Designing a minibinder against a bacterial metal-dependent hydrolase

A tryptophan in a surface loop marks the binding site on this target, an alphaproteobacterial metal-dependent hydrolase of the endonuclease/exonuclease/phosphatase family. Around it lie a second tryptophan, prolines, other nonpolar residues and two arginines.

The target sequence: MTVTDTGPATGPSPAPSPPAPLRVVSWNVHRGRGGDGRVDPARILSTLGAEVCPAGSADILGLQEADEEVPPHGRILDVAGIEAATGLRSVHDRDGLRWGPRSDGFLGAILFLPPDWGLSHADVIDLPGHCHRGAIAVEARSPAGPVRVICTHLSLGQPLRIVQVRTLVQYAFRRPAMPTILLGDLNEWRPWGGLAFSPRVTGCRLSGPCAPSFPVGRPILPLDRILCDRPGAVTGFEVLDGRGIRAASDHRPIRARVAPFGPADRSGGAAT

The starting binder, 66 residues long: MKPVVYEYEEGDKRIIEADLTDLSERSRRAYVAEIRRFVKEQSKDSDLEVVLVKSGDKVRLAIIFR

A model of the two together, with the target as the first chain:
């Protein structure tokens, strides 16, 4: 049921303006390790505030490799500082969304949303594989409608990545229907998505433009993606660059606009 | 850098490239070695070829997907 009361039932009325697109940012922050080999998480914070995600510029921020690699996956970032610099709030204050009490997120994934988006549901998903990968899945009420956001860091090998994407698709199919945004370091180096993002293999069409984001100095691999299950919903895709970006991680951040509620969203082929 | 939309037939041989013309020979070798090591060790996927291509003044690295 859409809210369609845009005016009187009689006489011509102007069409309502389409909702503003959601502004989405993703960055594999490489555990705060820069090109100089030093672990220096302050560079991540300063770069987020100055170059990547200053306050008012984004609605969704997903980070990967944002906790320590091994158990207990200890915190490495100044999350409160990131919240202050970006105006967004970590979703992981909600119970059960951290790997453990010393972690900021789940297996390196940290998701930030505006504080005024209501969260109707949230899960962490421990993805299949030899080296554990995870996802955070949140269902939130954006100003334009309900949206599911999945932030993840997928495995390097294609056979395992197929299983992981199918796991995420099956998770989403068991939830209430709503537009789904998948973001993160998907480790898919085939621009077309390979088998892991083929709808015949996974059961869901997740699409979006891509461009090289890795390695940070001279990118050639489009590992980082922002995808949506509404064809044409992802626009304005950019791979960001800057002095702080080049120093702070081995990946460049990406951003895009996502309009999952827009005019293109019902033309067919959208996965359910 | 501006977005690039890749349009390829699924399953066909594919090529992506980086322009290395502005790098010294030493820096080119280091870049090529880094990409080869990453692809071999991180992807666990042997369907790639990493080649250095010279054409006139231009030097580029190509990754060929099979």
């Amino acid at each position: 049921m859409t809210v369609t009361d845009t005016g009187p039932a009689t006489g011509p009325s102007p069409a309502p303006s389409p909702p503003a697109p959601l502004r989405v940012v993703s960055w594999n922050v490489h555990r705060g390790r820069g090109g100089d080999g030093r672990v220096d998480p302050a560079r991540i914070l300063s770069t987020l505030g100055a170059e990547v995600c200053p306050a008012g510029s984004a609605d969704i921020l997903g980070l990967q490799e944002a906790d320590e690699e091994v158990p207990p996956h200890g915190r490495i970032l100044d999350v409160a500082g990131i919240e202050a610099a970006t105006g967004l709030r970590s979703v992981h204050d909600r119970d059960g969304l951290r790997w453990g009490p010393r972690s900021d997120g789940f297996l390196g994934a940290i998701l930030f949303l505006p504080p005024d988006w209501g969260l109707s549901h949230a899960d962490v998903i421990d993805l299949p594989g030899h080296c554990h990968r995870g996802a955070i899945a949140v269902e939130a009420r954006s100003p334009a409608g309900p949206v599911r956001v999945i932030c993840t860091h997928l495995s390097l090998g294609q056979p395992l990545r197929i299983v992981q994407v199918r796991t995420l698709v099956q998770y989403a199919f068991r939830r209430p229907a709503m537009p789904t945004i998948l973001l993160g370091d998907l480790n898919e180096w085939r621009p077309w998505g390979g088998l892991a993002f083929s709808p015949r293999v996974t059961g869901c069409r997740l699409s979006g433009p891509c461009a090289p984001s890795f390695p940070v100095g001279r990118p050639i691999l489009p590992l980082d993606r922002i995808l949506c299950d509404r064809p044409g919903a992802v626009t304005g895709f950019e791979v960001l660059d800057g002095r702080g970006i080049r120093a702070a991680s081995d990946h460049r951040p990406i951003r895009a606009r996502v309009a999952p509620f827009g005019p293109a969203d019902r033309s067919g082929g959208a996965a359910t | 850098m501006k977005p690039v939309v890749y349009e390829y037939e699924e399953g066909d041989k594919r090529i992506i490239e980086a322009d290395l013309t502005d790098l010294s020979e030493r820096s080119r070798r280091a870049y090529v070695a880094e990409i080869r090591r990453f692809v071999k060790e991180q992807s666990k996927d042997s369907d790639l070829e990493v080649v250095l291509v010279k054409s006139g003044d231009k030097v580029r690295l190509a990754i060929i997907f099979r």

All structures and binding effects here are computed rather than measured, and may be mistaken. Each mutant is made from the best design so far and compared with it. Every mutation is in the binder.

1. What does changing valine 39 to leucine do? This helix residue rests against the target's Trp189. The modelled interaction gets stronger, and Leu39 is carried forward. It keeps the Trp189 contact, and its extra carbon probably fills the space beside the ring better. Nearby, the target's Arg190 trades a salt bridge with binder Asp47 for a hydrogen bond with binder Ser46.

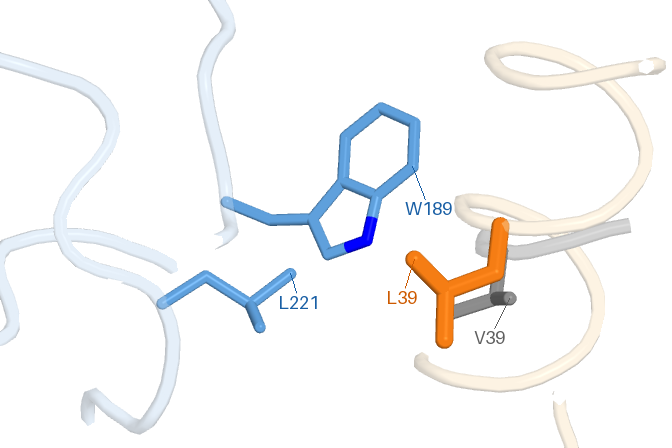
Valine 39 to leucine beside the target's Trp189 and Leu221, with the old side chain gray, the new one orange and target residues blue. Here and below, any dashes link polar atoms that lie close in one sampled model; the text goes by what most predictions agree on, which may be fewer bonds.

2. How does glutamate 34 to leucine fare? The glutamate, also on the helix, touches the target's Pro215. Predicted affinity stays about level, so Glu34 remains. Leucine meets the same proline, which suggests that the carbons of either side chain suffice.

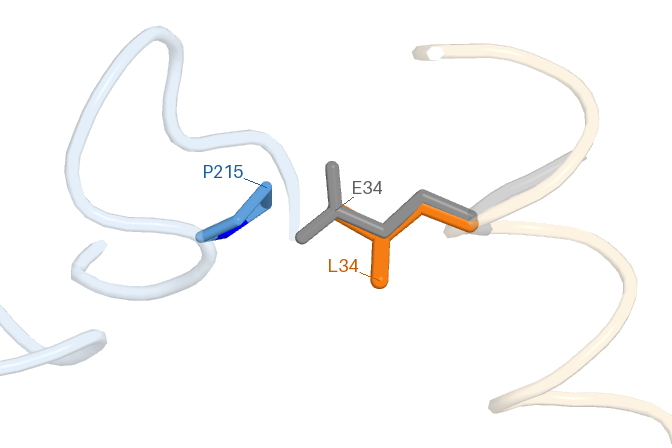
Glutamate 34 to leucine, next to the target's Pro215.

3. What follows from glutamate 7 to methionine, tyrosine 31 to leucine and isoleucine 63 to tryptophan? On the target, Glu7 touches Pro191, Ile63 touches Ile220, and Tyr31 lies along Arg218 and hydrogen-bonds to its backbone. The mutant is far less likely to bind, by the model, and is dropped. No reliable placement emerges. Leucine cannot make the tyrosine's hydrogen bond and tryptophan may crowd Ile220, but the causes cannot be separated.

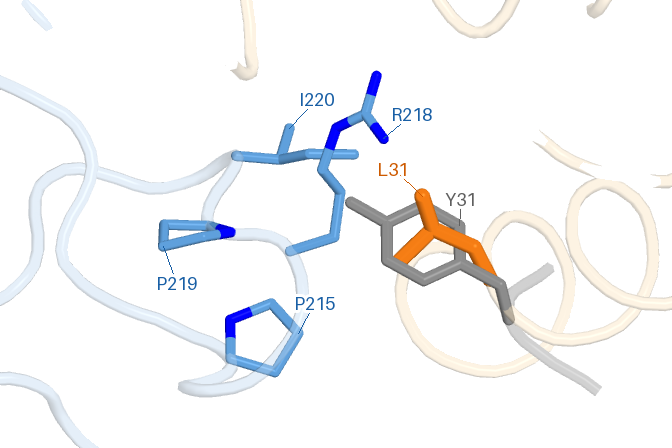
Tyrosine 31 to leucine, with the target's Pro215, Arg218, Pro219 and Ile220.

4. What about phenylalanine 38 to threonine, glutamine 42 to asparagine and phenylalanine 65 to tyrosine? Phe38 covers the target's Phe214, Leu221 and Leu223, Gln42 meets its Leu156 and Gly157, and Phe65 its Trp192. Predicted affinity is higher, and all three mutations stay. Thr38 still reaches Phe214 and Leu221, while Tyr65 lies against Trp189 and Arg190. Asn42 touches Trp189 and hydrogen-bonds to Arg190 and the Leu156 backbone. Those bonds may help, though the credit belongs to the set.

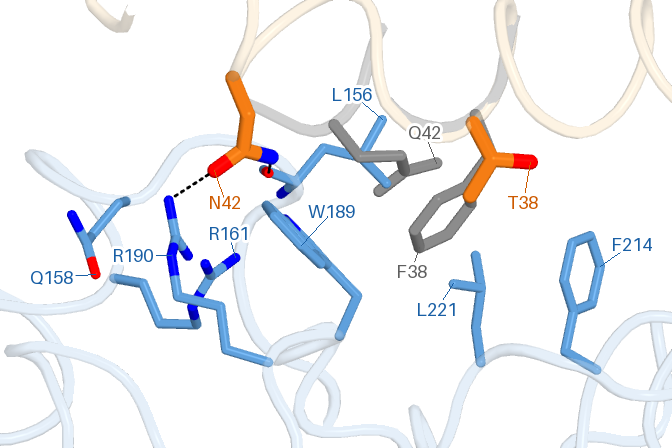
Glutamine 42 to asparagine and phenylalanine 38 to threonine near the target's Leu156, Trp189, Arg190 and Phe214, with the old binder laid onto the new pose.

5. What happens with leucine 20 to isoleucine and asparagine 42 to leucine? Leu20, in a loop, only grazes the target's Arg218, while Asn42 makes the two hydrogen bonds just described. The pair is predicted to strengthen binding and is kept. Ile20 remains marginal, but Leu42 nestles among the target's Leu156, Asn187, Trp189 and Leu223. Filling this largely nonpolar hollow plausibly outweighs the lost bonds, although neither mutation is tested alone.

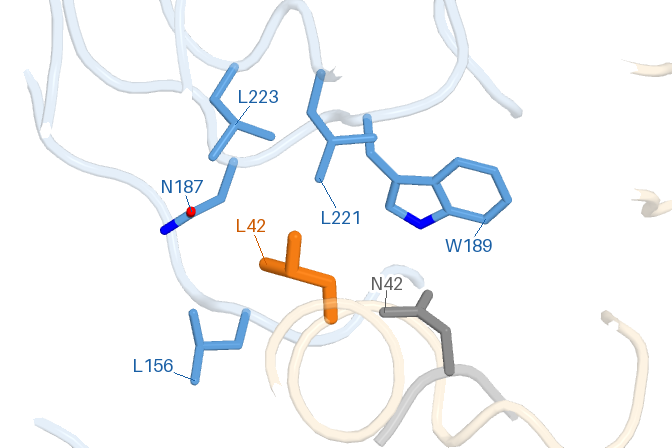
Asparagine 42 to leucine among the target's Leu156, Asn187, Trp189 and Leu223, with the old binder laid onto the new pose.

6. How does leucine 23 to methionine compare? This loop leucine leans on the target's Arg218. The mutant is inferior by the score, so Leu23 stays. Methionine touches the same arginine, while binder Tyr65 exchanges the target's Arg190 for Trp192. The contacts offer no clear explanation.

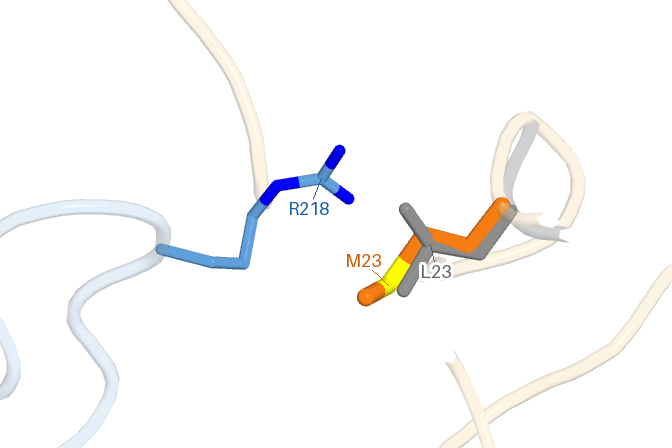
Leucine 23 to methionine beside the target's Arg218.

7. What comes of glutamate 7 to glutamine, glutamate 17 to proline and leucine 23 to tyrosine? Glu7 touches the target's Pro191, Glu17 skims its Ile220, and Leu23 meets its Arg218. The modelled interaction gets weaker, and the mutations are discarded. Tyr23 keeps Arg218, but the binder shifts: Gln7 moves to the target's Pro209, and binder Val5 and Arg14 lose their partners. Pro17, still at the margin, lacks a backbone NH and may disturb its strand.

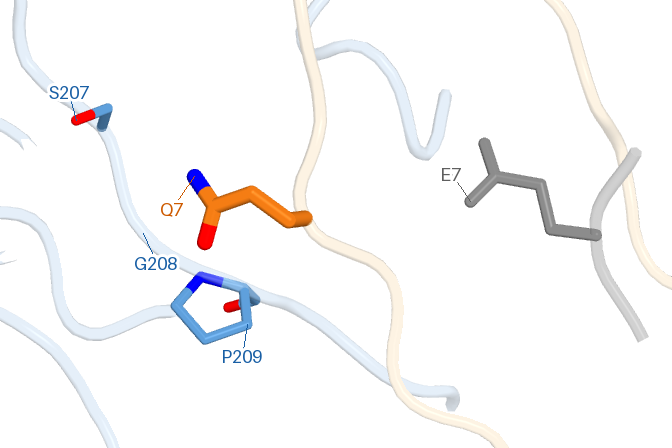
Glutamate 7 to glutamine near the target's Ser207, Gly208 and Pro209, with the old binder laid onto the new pose.

8. What if the first strand takes valine 5 to serine and glutamate 7 to serine? Val5 sits against the target's Pro212 and Ile220, and Glu7 against its Pro191. Predicted affinity is lower, so neither is kept. Ser5 makes no lasting contact, and Ser7 only brushes the target's Pro191 and Trp192. Small polar side chains probably leave this nonpolar surface poorly covered.

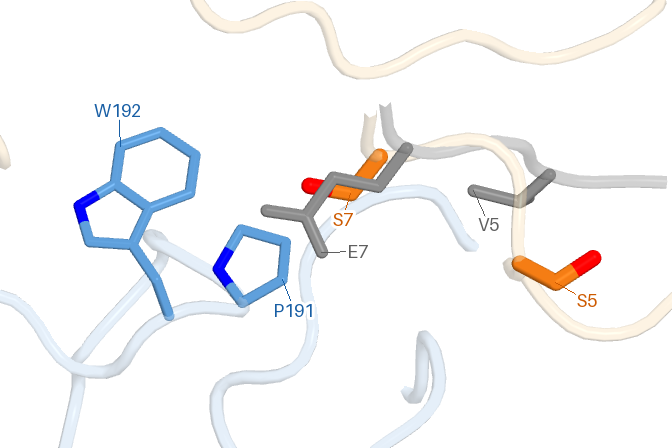
Valine 5 to serine and glutamate 7 to serine, with the target's Pro191 and Trp192 and the old binder laid onto the new pose.

9. What is the effect of arginine 14 to glutamate, aspartate 19 to glutamate and glutamate 41 to aspartate? Arg14 lies on the target's Trp192, Asp19 hydrogen-bonds through its backbone to the target's Arg218, and Glu41 grazes the target's Leu156. The set is predicted to weaken binding greatly and is rejected. The model cannot settle the binder in place. Reversing a positive charge beside an aromatic ring is a plausible cause, but it is not isolated.

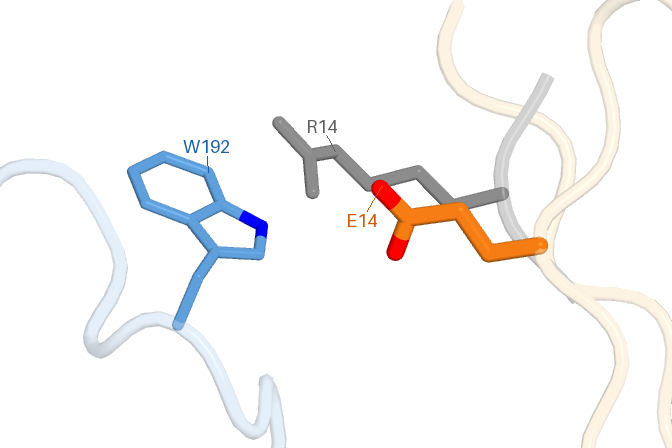
Arginine 14 to glutamate beside the target's Trp192, with the mutant laid onto the earlier design's pose.

10. Where do valine 5 to isoleucine and glutamate 41 to valine lead? Val5 contacts the target's Pro212 and Ile220, while Glu41 is at the fringe of its Leu156. The score hardly moves, and the best design so far stands. Ile5 gives up Ile220 but reaches the target's Pro191, Ala211, Pro212 and Pro222, and Val41 settles against Leu156. Touching more residues evidently need not improve the prediction.

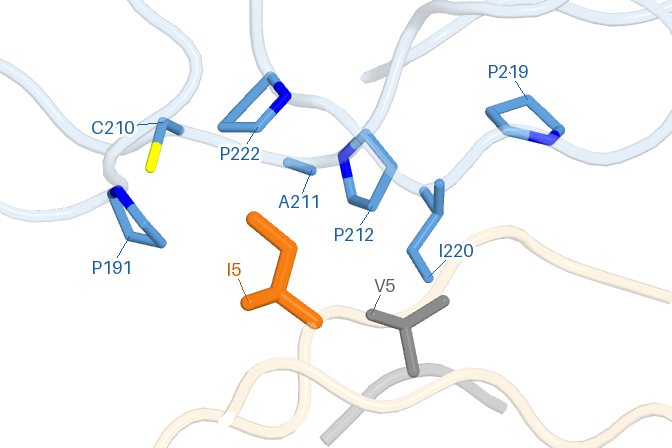
Valine 5 to isoleucine among the target's Pro191, Ala211, Pro212, Ile220 and Pro222.

11. How do tyrosine 31 to tryptophan, glutamate 41 to aspartate and leucine 42 to alanine fare? Tyr31 holds the target's Arg218, Glu41 skims its Leu156, and Leu42 fills the hollow beside its Trp189. This mutant is less likely to bind, by the model, and is set aside. Trp31 preserves the hydrogen bond and adds the target's Ile220, Asp41 has no steady partner, and Ala42 retains only Trp189. The emptied hollow is a likely cost, as is binder Glu34 now lying near the target's like-charged Asp250.

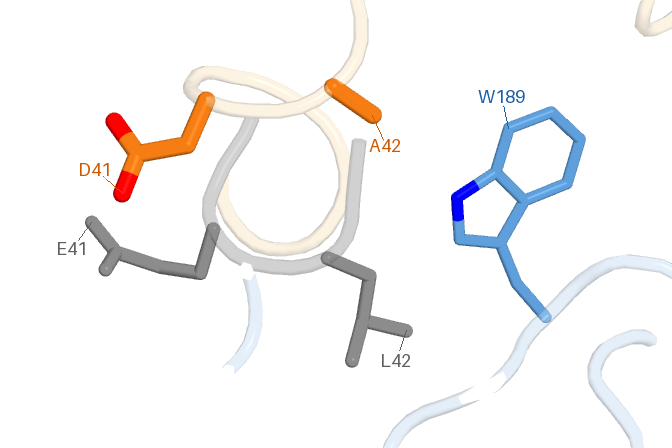
Leucine 42 to alanine and glutamate 41 to aspartate near the target's Trp189, with the old binder laid onto the new pose.

12. What about isoleucine 20 to leucine, leucine 42 to phenylalanine and isoleucine 63 to methionine? Ile20 grazes the target's Arg218, Leu42 occupies the hollow, and Ile63 touches the target's Ile220. Predicted affinity is much lower, and none is retained. Leu20 stays marginal, Phe42 keeps the leucine's partners, and Met63 adds the target's Trp189 and Leu221. However, binder Leu39 and Ser43 lose Trp189, perhaps because the incoming side chains crowd it.

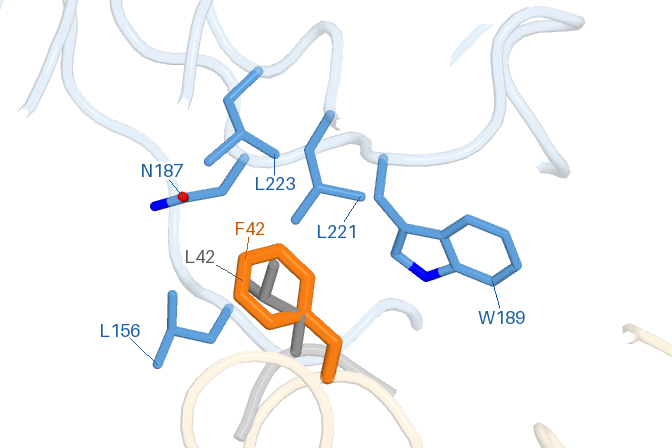
Isoleucine 20 and isoleucine 63 aside, this close-up shows leucine 42 to phenylalanine among the target's Leu156, Asn187, Trp189 and Leu223.

13. What does glutamate 41 to arginine do? The glutamate has only a glancing contact with the target's Leu156. The modelled interaction is essentially unchanged, so Glu41 remains. Arginine is just as peripheral, which probably explains why reversing the charge matters so little.

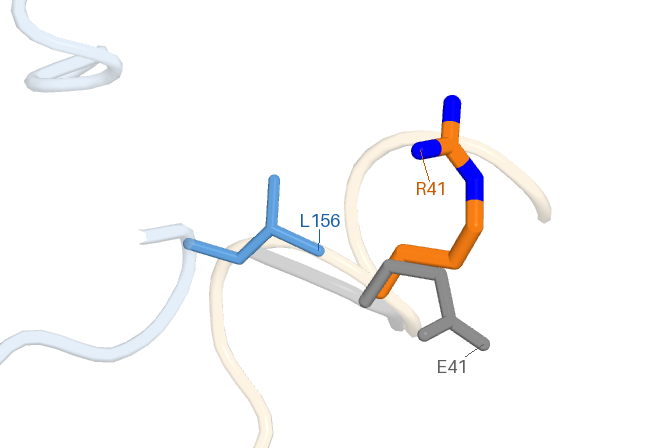
Glutamate 41 to arginine near the target's Leu156.

14. How does threonine 38 to isoleucine compare? At this stage the threonine touches just the target's Phe214. The mutant is superior by the score and becomes the best design so far. Ile38 spans the target's Phe214 and Pro215, and binder Tyr65 gains a hydrogen bond to the target's Trp192. Isoleucine keeps threonine's branched shape but replaces its hydroxyl with hydrocarbon, which likely suits these nonpolar rings.

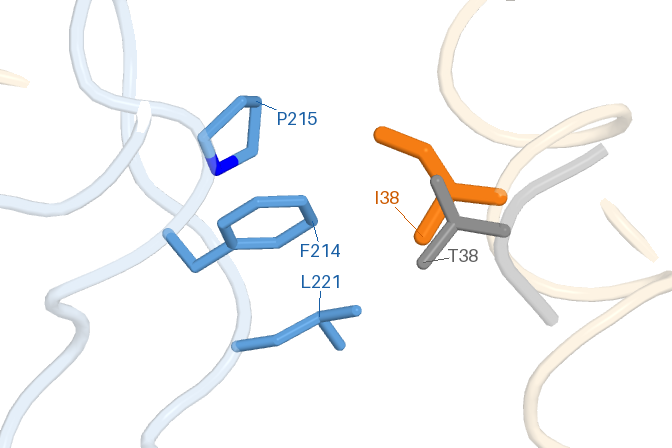
Threonine 38 to isoleucine, with the target's Phe214, Pro215 and Leu221.

15. What happens with leucine 23 to methionine and isoleucine 38 to methionine? Leu23 rests on the target's Arg218, and Ile38 on its Phe214 and Pro215. The modelled interaction gets far weaker, and the pair is dropped. Met23 keeps Arg218, while Met38 holds Phe214 but loses Pro215. The drop exceeds that seen earlier for Met23 alone, suggesting that a flexible, unbranched chain fits position 38 poorly.

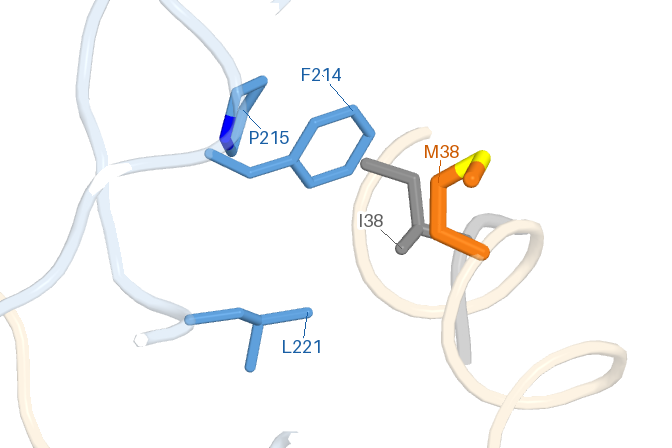
Isoleucine 38 to methionine, with the target's Phe214, Pro215 and Leu221.

16. What comes of leucine 48 to threonine? This loop residue touches the target's Trp189. By the model, the mutant is about as likely to bind, and Leu48 stays. Threonine reaches the same ring, so a smaller, more polar side chain seems sufficient here.

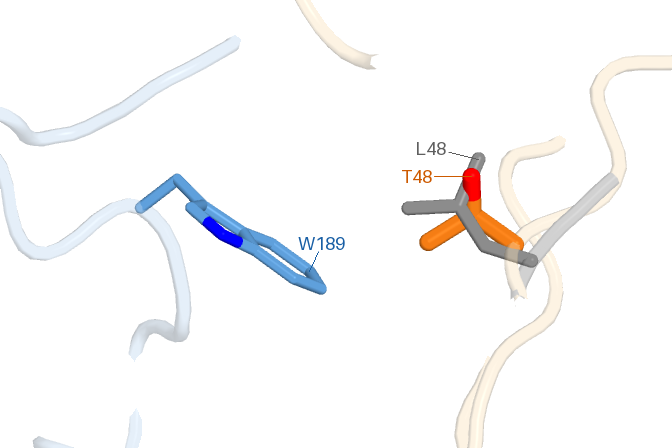
Leucine 48 to threonine beside the target's Trp189.

17. What follows from glutamate 7 to serine, leucine 23 to methionine and glutamate 41 to arginine? Glu7 meets the target's Pro191, Leu23 its Arg218, and Glu41 just reaches its Leu156. Predicted affinity is much the same, and nothing is carried forward. Ser7 touches the target's Pro191 and Trp192, and the other two positions keep their partners. The earlier cost of Met23 thus seems to depend on context. The tolerance of Ser7 also points toward Ser5 as the likelier problem in mutant 8.

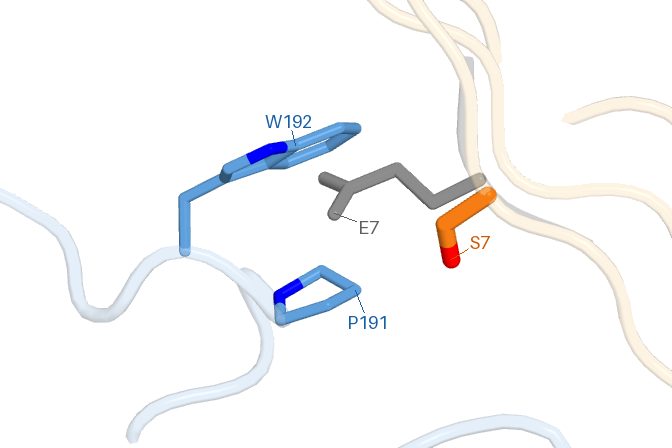
Glutamate 7 to serine beside the target's Pro191 and Trp192.

18. What does isoleucine 16 to glutamine do? From the second strand, this isoleucine contacts the target's Pro191 and Ile220. The mutation is predicted to weaken binding sharply and is not kept. Gln16 still touches Ile220 and hydrogen-bonds to its backbone, but loses Pro191, as does binder Glu7. Binder Val5 loses the target's Pro212. One hydrogen bond apparently cannot repay placing a polar amide in this nonpolar cluster.

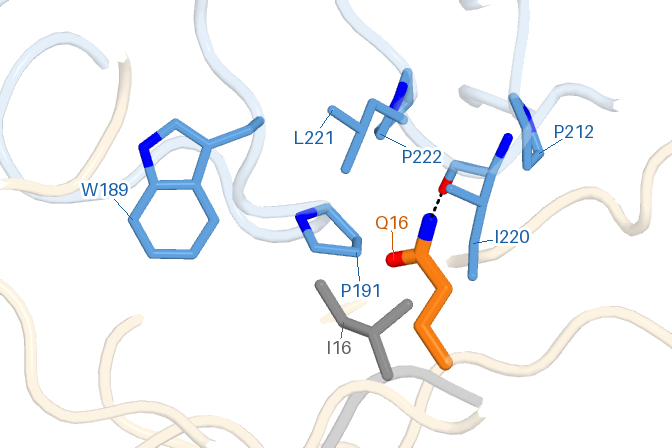
Isoleucine 16 to glutamine among the target's Trp189, Pro191, Pro212 and Ile220.

The best design overall is mutant 14, which differs from the start by Ile20, Ile38, Leu39, Leu42 and Tyr65. Its predicted affinity is far higher than the starting binder's, and its interface is modelled with confidence.

Its sequence: MKPVVYEYEEGDKRIIEADITDLSERSRRAYVAEIRRILKELSKDSDLEVVLVKSGDKVRLAIIYR

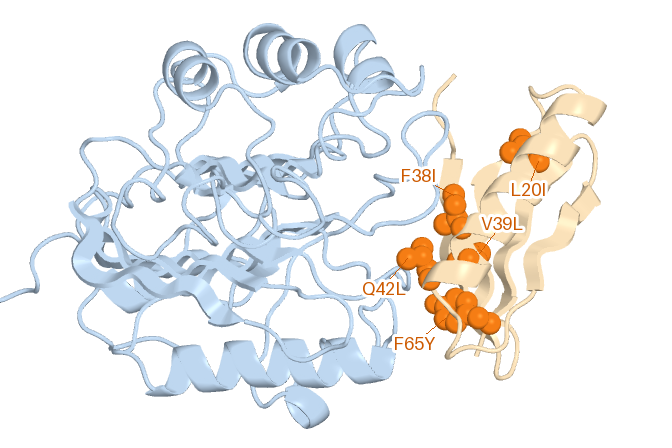
The final complex, with the target pale blue, the binder pale orange and the side chains that differ from the start as orange spheres.

The predictions favor medium-sized aliphatic side chains along the binder's helix: isoleucine at 38 against the target's Phe214 and Pro215, and leucines at 39 and 42 around its Trp189. On the binder's strands, they favor isoleucine at 16 against the target's Pro191 and Ile220, with valine or isoleucine at 5 near its Pro212.

The favored design also holds the target's Arg218 with Asp22, Leu23 and Tyr31, its Arg190 with Asp45 and Ser46, its Trp192 with Arg14 and Tyr65, and its Ile220 with Ile63. Most of these binder residues are never tested alone. Binder positions 34, 41 and 48 appear tolerant.

The clearest thing to avoid, by the model, is glutamine at binder position 16. Methionine at 23 is costly in some settings. Evidence from combined mutations also argues against serine at 5, methionine at 38, alanine or phenylalanine at 42, a charge reversal at 14, and giving up the hydrogen-bonding ring at 31.